# Tuning a nanobody against a DUF7832 protein

The target is a DUF7832 domain-containing protein from Bacteroidota.

Target sequence: MKKYDDASWHYGGDFPPGLPQINGATHIGIFLTWFIENNLLSGEQLEDFEDDIQNVKNRTLTGSEYLMRNCDGKLTSNDLNKTGNEFAKAYYEDGTKFAKAYKDYLGDYARLLNIRVVNNLLDQDTLYRIENSWNNYDLLKTRIDERFEQWKEFKKKK

Starting nanobody, numbered sequentially rather than by an antibody scheme: EVQLVESGGGLVQPGGSLRLSCAASGFTITDYFMSWVRQAPGKGLEWIGVIISERFRHYNPSLKSLVTISRDNSKNTLYLQMNSLRAEDTATYYCARTDKDKYYKDISYMDIWGQGTTVTVSS

The two are predicted to dock like this:
Amino acid sequence: MKKYDDASWHYGGDFPPGLPQINGATHIGIFLTWFIENNLLSGEQLEDFEDDIQNVKNRTLTGSEYLMRNCDGKLTSNDLNKTGNEFAKAYYEDGTKFAKAYKDYLGDYARLLNIRVVNNLLDQDTLYRIENSWNNYDLLKTRIDERFEQWKEFKKKK
Amino acid sequence: EVQLVESGGGLVQPGGSLRLSCAASGFTITDYFMSWVRQAPGKGLEWIGVIISERFRHYNPSLKSLVTISRDNSKNTLYLQMNSLRAEDTATYYCARTDKDKYYKDISYMDIWGQGTTVTVSS
């Protein structure tokens, strides 16, 4: 099992006082929302959480709420199908060949949401204060769509 | 065969800087939480910080302005840069590994430790 991220890594660390713990999940939930919309979840997730998956697709439940409720705040390889894992491994992980050729997810996230980056590190105060909104999701969705197409072409090169 | 070996300790004057290294063998450091912990003479263990990815590092708030954790994945090596050192920073410095299923600030979950490298800050 591969763990890509965990909300508790964030709210258990250098986390702004007074922010709700779910704020540590915003960047993860936005990524997961895209996977839900693109049918890249595991069969177990689809069987176990069908109603909540539909609620995310209908925008009555956020990806962050889905993550905390149904995934224990963890984004893992058990949550995604085969294609989903191949993409997440190339794009969510930093330092991969794909991330070096294009950019990793958190690099795109920071750029599009104006999060200050110093020495590759995201500014945590800004990061955890990003609004968990569908407007922010729609902005990221456009970029993730582009990266997914780029990744499909990239993997053809062996 | 899993091993961590710290190096780079020694005597340094107040206000000086020092970079510690932690060479890992038998496992890949990017698969785990990698932390620095120190122990001043006669004191308990003090968590310094953790690197969890190239994008996220978390530090003990009291040390955040004095330290930087980094790694070189091609060398499977963790680093601790320390600046503006004071006499109270005299300690044995350890690197340690934690499974990503465990809380990284909980020293009791650190399953592999180096033997430590001693830093002495003295005029």

All structures and binding changes here come from computational modelling of the interface, not from measurement.

## Round 1

The starting design is the first incumbent. In its CDR2, Arg55 forms a salt bridge with target Asp104 and lies against Leu106, Asn120 and Leu122, while His58 hydrogen-bonds to target Asp14 and Gln124. Will Arg55Trp + His58Ala let the binder engage the target more strongly?

Result: No, predicted binding is about as strong, so the incumbent stays. Trp55 hydrogen-bonds to target Asp104 and covers the same leucines, while Ala58 only grazes target Asp14. The broad indole may offset what the histidine supplied.

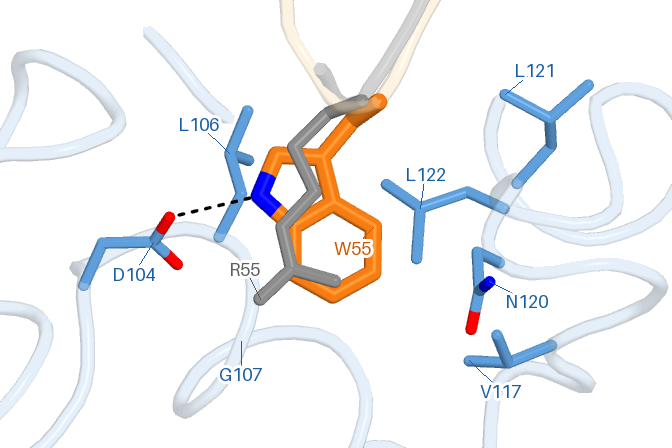
Arg55Trp near target Asp104, Leu106 and Leu122, with the old side chain gray, the new one orange and target residues blue. Throughout, dashed lines are the polar contacts of just the one model drawn; only those that persist from model to model count as bonds in the text.

## Round 2

Binder Glu54, in CDR2, sits against the like-charged target Asp94. Tyr104, in CDR3, hydrogen-bonds to the target backbone at Trp9 and Gly13. What does Glu54Tyr + Tyr104His do to binding?

Result: It impairs predicted binding and is dropped. Tyr54 adds a hydrogen bond to target Asn120, but His104 keeps only the packing against target Trp9. Its lost backbone bonds are a plausible cause, though the swaps are not separated.

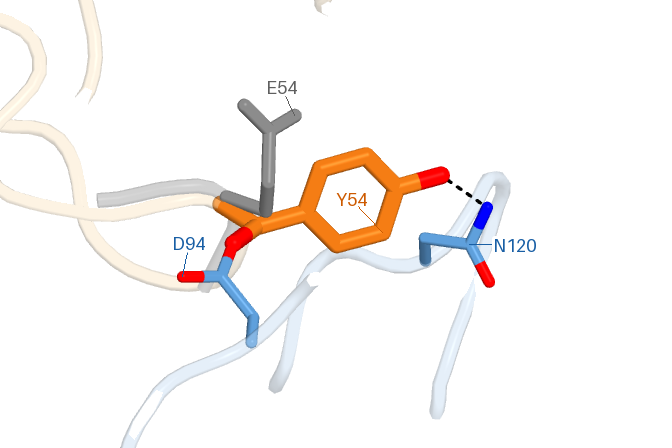
Glu54Tyr beside target Asp94 and Asn120.

## Round 3

Binder Tyr59 (CDR2) and Lys100 (CDR3) bond through their backbones to target Asp14 and Lys3, respectively, and Lys100 also touches target Trp9. Does the Tyr59Asn + Lys100Phe variant lose affinity?

Result: No, computed affinity is preserved, and the incumbent stays. These contacts all survive, probably because backbone bonds depend little on the side chain and phenylalanine can also rest against tryptophan.

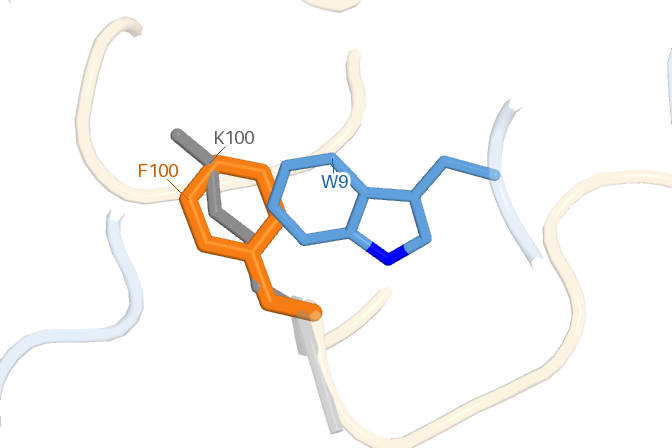
Lys100Phe beside target Trp9.

## Round 4

Binder Arg55 spans target Asp104, Leu106, Asn120 and Leu122. Is Arg55Gly expected to keep, gain or lose binding?

Result: It is predicted to lose binding and is set aside. Gly55 retains only the backbone bond to target Leu122, which suggests that the missing salt bridge and packing matter.

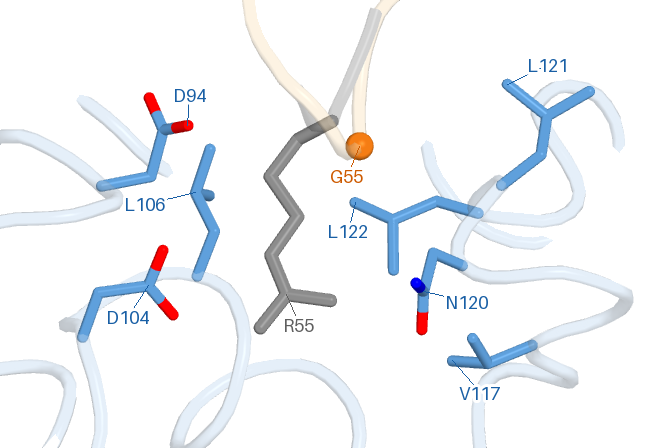
Arg55Gly with target Asp104, Leu106, Asn120 and Leu122.

## Round 5

Binder Arg55 offers a charged tip to target Asp104 and a long stem to the nearby leucines. Does Arg55Asn bring stronger binding than the incumbent's?

Result: No, modelled binding weakens, and arginine stays. Asn55 hydrogen-bonds to target Asp104 and still meets the leucines, but loses the salt bridge and the bonds to target Asn120 and Leu122. It seems too short to fill the site.

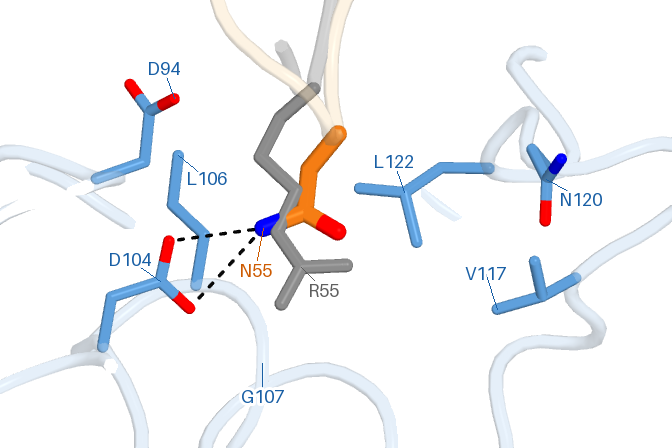
Arg55Asn among target Asp104, Leu106, Asn120 and Leu122.

## Round 6

In CDR2, Arg55 pairs with target Asp104, and Arg57 leans on target Leu121. Will Arg55Ser + Arg57Thr make the binder hold the target more tightly?

Result: No, predicted binding is far weaker, and the pair is dropped. The binder cannot be placed reliably, so there are no new contacts to explain the size of the loss.

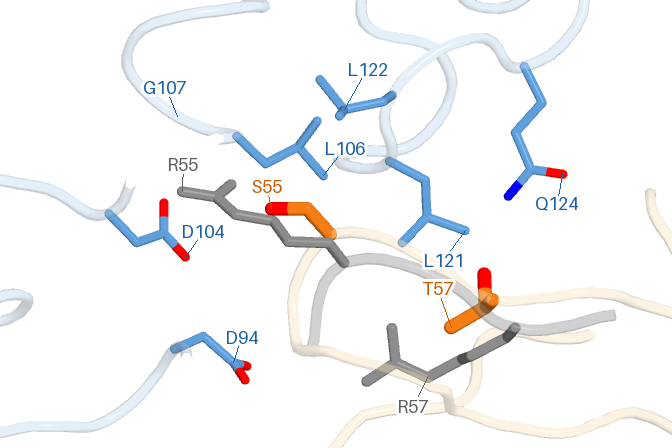
Arg55Ser + Arg57Thr with target Asp104, Leu121 and Leu122.

## Round 7

Binder Phe33, in CDR1, rests on target Trp9, and binder Glu54 holds its negative charge near target Asp94. How does Phe33Leu + Glu54His affect binding?

Result: It enhances predicted binding, and this variant becomes the incumbent. Leu33 still touches target Trp9, His54 hydrogen-bonds to target Asp104, and framework Asn73 gains a bond to target Asp94. Histidine may suit this acidic patch better, but neither swap can be credited alone.

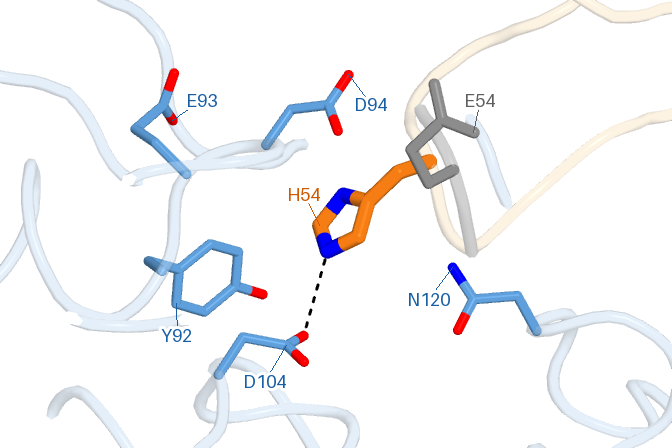
Glu54His near target Asp94, Asp104 and Asn120.

## Round 8

In the new incumbent, Arg55 still reaches target Asp104, Leu106, Asn120 and Leu122. Does the Arg55Ser variant lose affinity?

Result: Yes, computed affinity falls, so the swap is not kept. Ser55 touches only target Leu122, and binder Asn73 lets go of target Asp94. Serine apparently lacks the necessary reach.

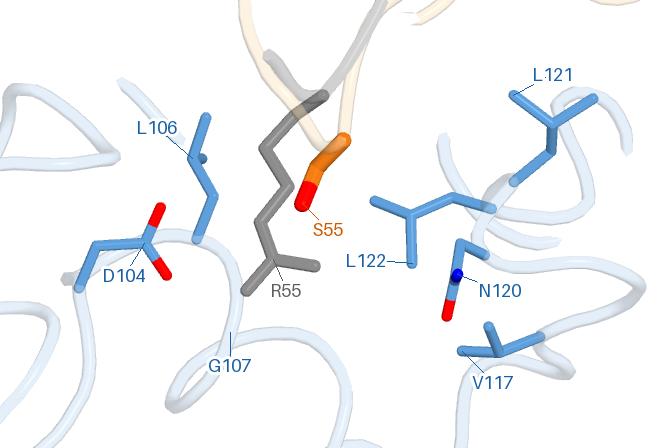
Arg55Ser with target Asp104, Leu106, Asn120 and Leu122.

## Round 9

Binder His54 contacts target Asp94 and Asp104. Nearby in CDR2, Phe56 sits among target His10, His27, Leu106 and Leu127. Should we expect His54Phe + Phe56Val to keep, gain or lose binding?

Result: A gain is predicted, and both swaps join the incumbent. Phe54 lies against target Asp94 and Asn120 and bonds to the former through its backbone, while Val56 touches only target His10. Binder Arg57 and His58 gain hydrogen bonds to target Gln124, although His58 gives up other contacts. Moving the bulk along the loop may let it settle differently.

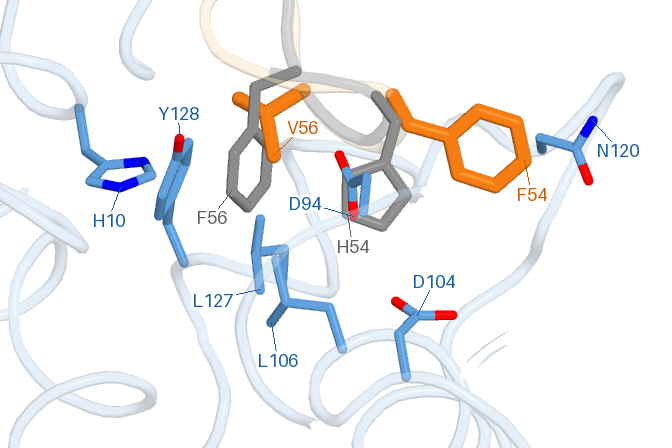
His54Phe + Phe56Val with target His10, Asp94, Asn120 and Leu127.

## Round 10

Binder His58 now hydrogen-bonds to target His10, Gly12, Asp14, Gln124 and Tyr128, while binder Lys100 engages target Lys3 and Trp9. Does His58Leu + Lys100Met bind more strongly than the incumbent?

Result: No, modelled binding weakens, and the incumbent stands. Met100 stays against the same partners, but Leu58 only brushes the target, and binder Tyr59 loses its bonding to target Asp14. Leucine's nonpolar side chain in this polar site is the likelier cause, though it is not tested alone.

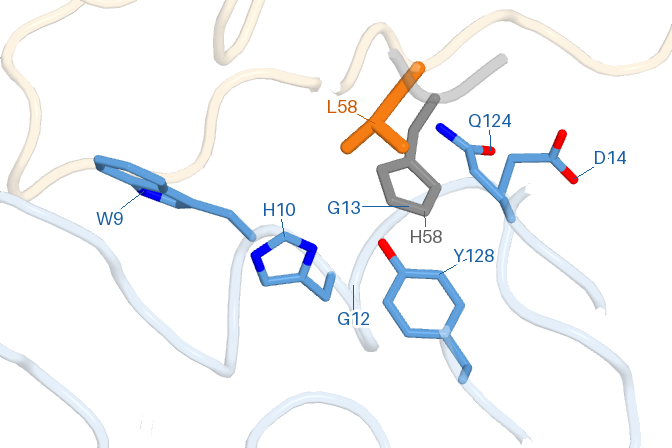
His58Leu among target His10, Asp14, Gln124 and Tyr128.

## Round 11

Now flanked by Phe54 and Val56, binder Arg55 retains its contacts with target Asp104, Leu106, Asn120 and Leu122. Will Arg55Ser strengthen engagement in this setting?

Result: No, predicted engagement is weaker, and arginine remains. Ser55 holds on to target Leu122 alone. The altered neighbours do not appear to remove the need for a long side chain.

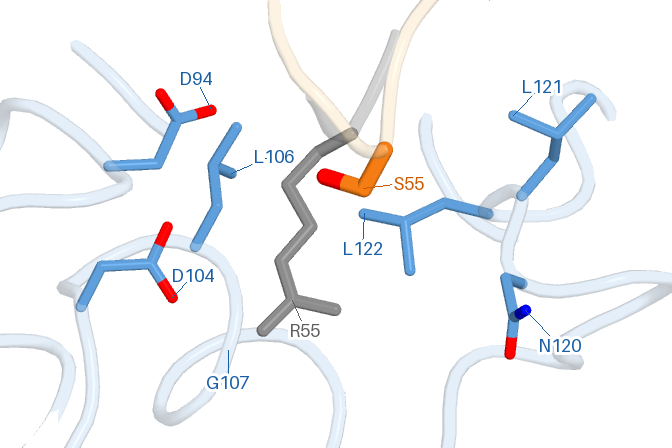
Arg55Ser near target Asp104, Leu106 and Leu122.

## Round 12

Binder Leu33 touches target Trp9, and binder Val56 touches target His10. What does Leu33Tyr + Val56Ala do to binding?

Result: It greatly impairs predicted binding and is discarded. No dependable model of the complex emerges, so crowding by tyrosine or a gap left by alanine can only be guesses.

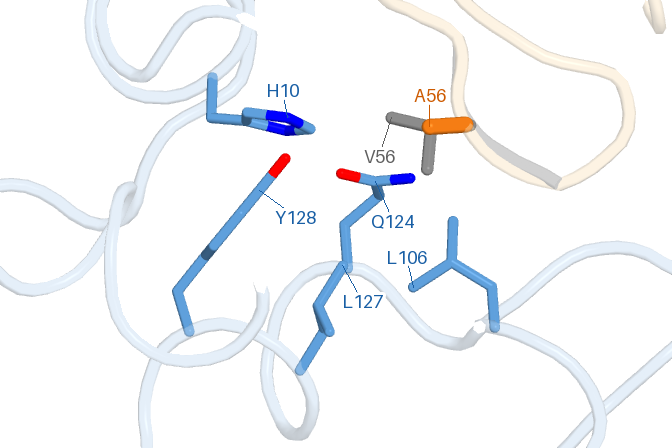
Val56Ala with target His10, Leu106, Leu127 and Tyr128.

## Round 13

Binder Arg57 leans on target Leu121 and bonds through its backbone to target Gln124. Does the Arg57Ser variant lose affinity?

Result: No, it gains computed affinity and becomes the incumbent. Ser57 gives up the packing but keeps the backbone bond. Binder Ile52 now meets target His10, and binder His58 trades its bond to target Gln124 for contacts with Gly13 and the Asp14 backbone. A smaller residue may help the loop seat itself.

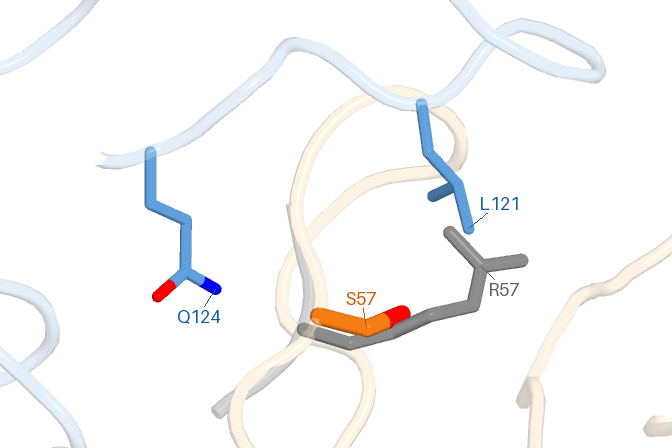
Arg57Ser beside target Leu121 and Gln124.

## Round 14

Binder Tyr59 engages target Asp14 through its backbone alone. Is Tyr59Gly likely to keep, gain or lose binding?

Result: It is expected to keep it, leaving the incumbent in place. Gly59 only skims target Asp14, and binder His58 loses a bond to that residue. The tyrosine ring seems to contribute little.

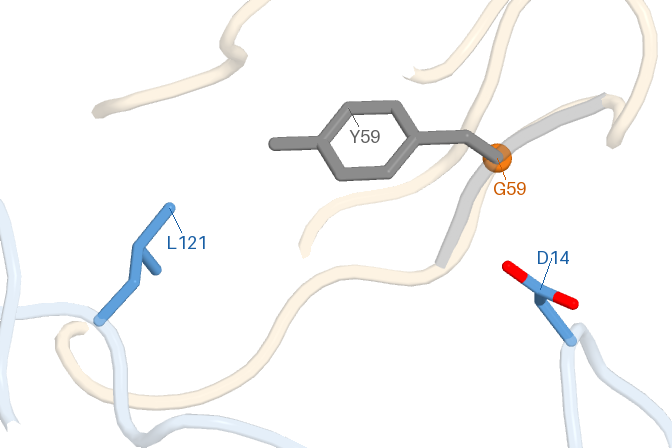
Tyr59Gly with target Asp14 and Leu121.

## Round 15

Binder Phe54 lies against target Asp94 and Asn120, while binder Arg55 pairs with target Asp104. Does Phe54Val + Arg55Lys yield stronger binding?

Result: No, modelled binding roughly matches that of the incumbent, which stays. Val54 still contacts target Asp94, and Lys55 preserves the salt bridge and the packing against target Leu106 and Leu122. Lysine, also long and positive, appears able to stand in for arginine.

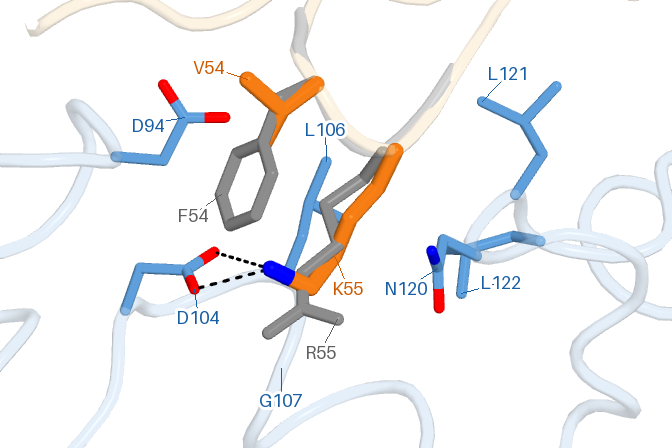
Phe54Val + Arg55Lys with target Asp94, Asp104, Leu106 and Leu122.

## Round 16

Binder Phe54 covers target Asp94 and Asn120, while binder Val56 now only grazes its surroundings, including target Leu106 and Leu127. Will Phe54Asp + Val56Ile let the binder engage more strongly?

Result: No, predicted strength is about the same, and neither swap is adopted. Asp54 keeps the backbone bond to target Asp94 but brings a like charge close, while Ile56 settles against those leucines. Better packing may cancel the repulsion, or both effects may be small.

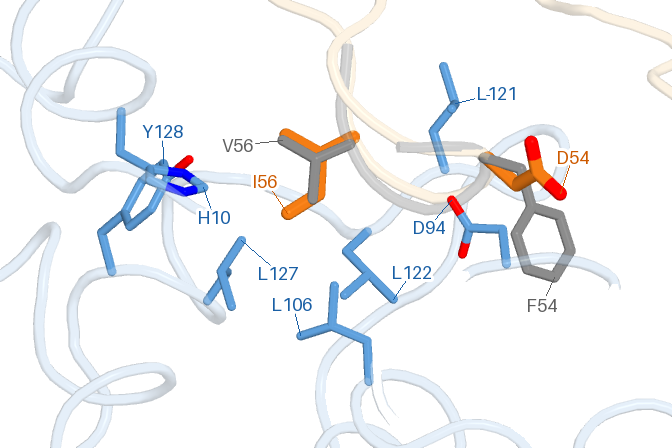
Phe54Asp + Val56Ile with target Asp94, Leu106 and Leu127.

## Round 17

Binder Tyr104 rests on target Trp9 and Gly13 and hydrogen-bonds to their backbones. Does Tyr104Lys bring stronger binding than the incumbent's?

Result: No, predicted binding weakens, and tyrosine stays. Lys104 finds no lasting contact, and binder Asp31 loses its salt bridge to target Lys2. A flexible chain probably cannot replace a flat ring tipped with a hydroxyl.

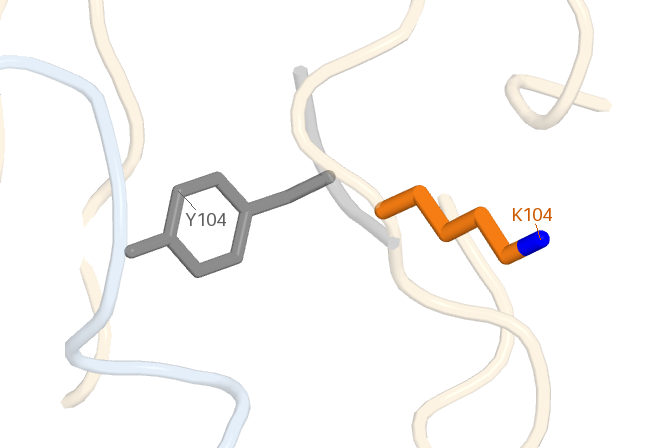
Tyr104Lys, with the old binder laid onto the new pose and no target residue close enough to draw.

## The best design and what the target wants

The best design is the incumbent from round 13. It carries Phe33Leu + Glu54Phe + Phe56Val + Arg57Ser relative to the start and is predicted to bind far better, through a confidently modelled interface.

Final sequence: EVQLVESGGGLVQPGGSLRLSCAASGFTITDYLMSWVRQAPGKGLEWIGVIISFRVSHYNPSLKSLVTISRDNSKNTLYLQMNSLRAEDTATYYCARTDKDKYYKDISYMDIWGQGTTVTVSS

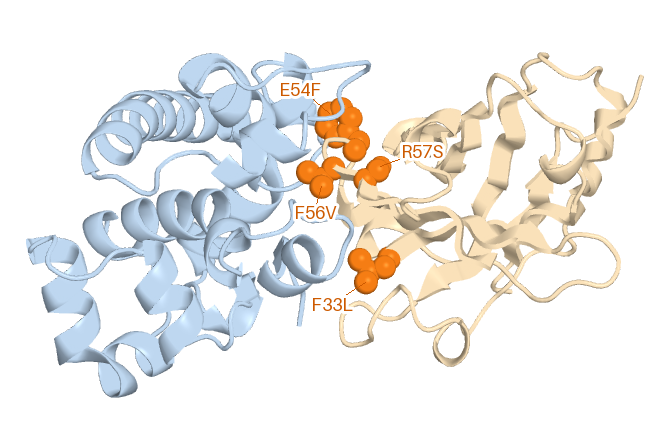
The final complex, with the target pale blue, the binder pale orange and side chains that differ from the start as orange spheres.

The predictions favor a long side chain at binder position 55, spanning target Asp104, Leu106 and Leu122. Arginine serves, and lysine and tryptophan are tolerated within paired swaps. They also favor tyrosine at binder position 104, against target Trp9 and Gly13. Binder His58 suits the polar site around target Asp14 and Tyr128, although alanine is tolerated alongside Trp55. Around these positions, binder Asp31, Lys64, Arg71 and Asp101 form salt bridges whose value is untested.

At binder position 57, serine is preferred to arginine. Leu33, Phe54 and Val56 belong to the favored combination, but their separate contributions are unknown. Positions 54 and 59 accept varied side chains.

The swaps to avoid, by these predictions, are glycine, serine or asparagine at binder position 55 and lysine at 104, along with the pairs Glu54Tyr + Tyr104His, His58Leu + Lys100Met and, above all, Arg55Ser + Arg57Thr and Leu33Tyr + Val56Ala.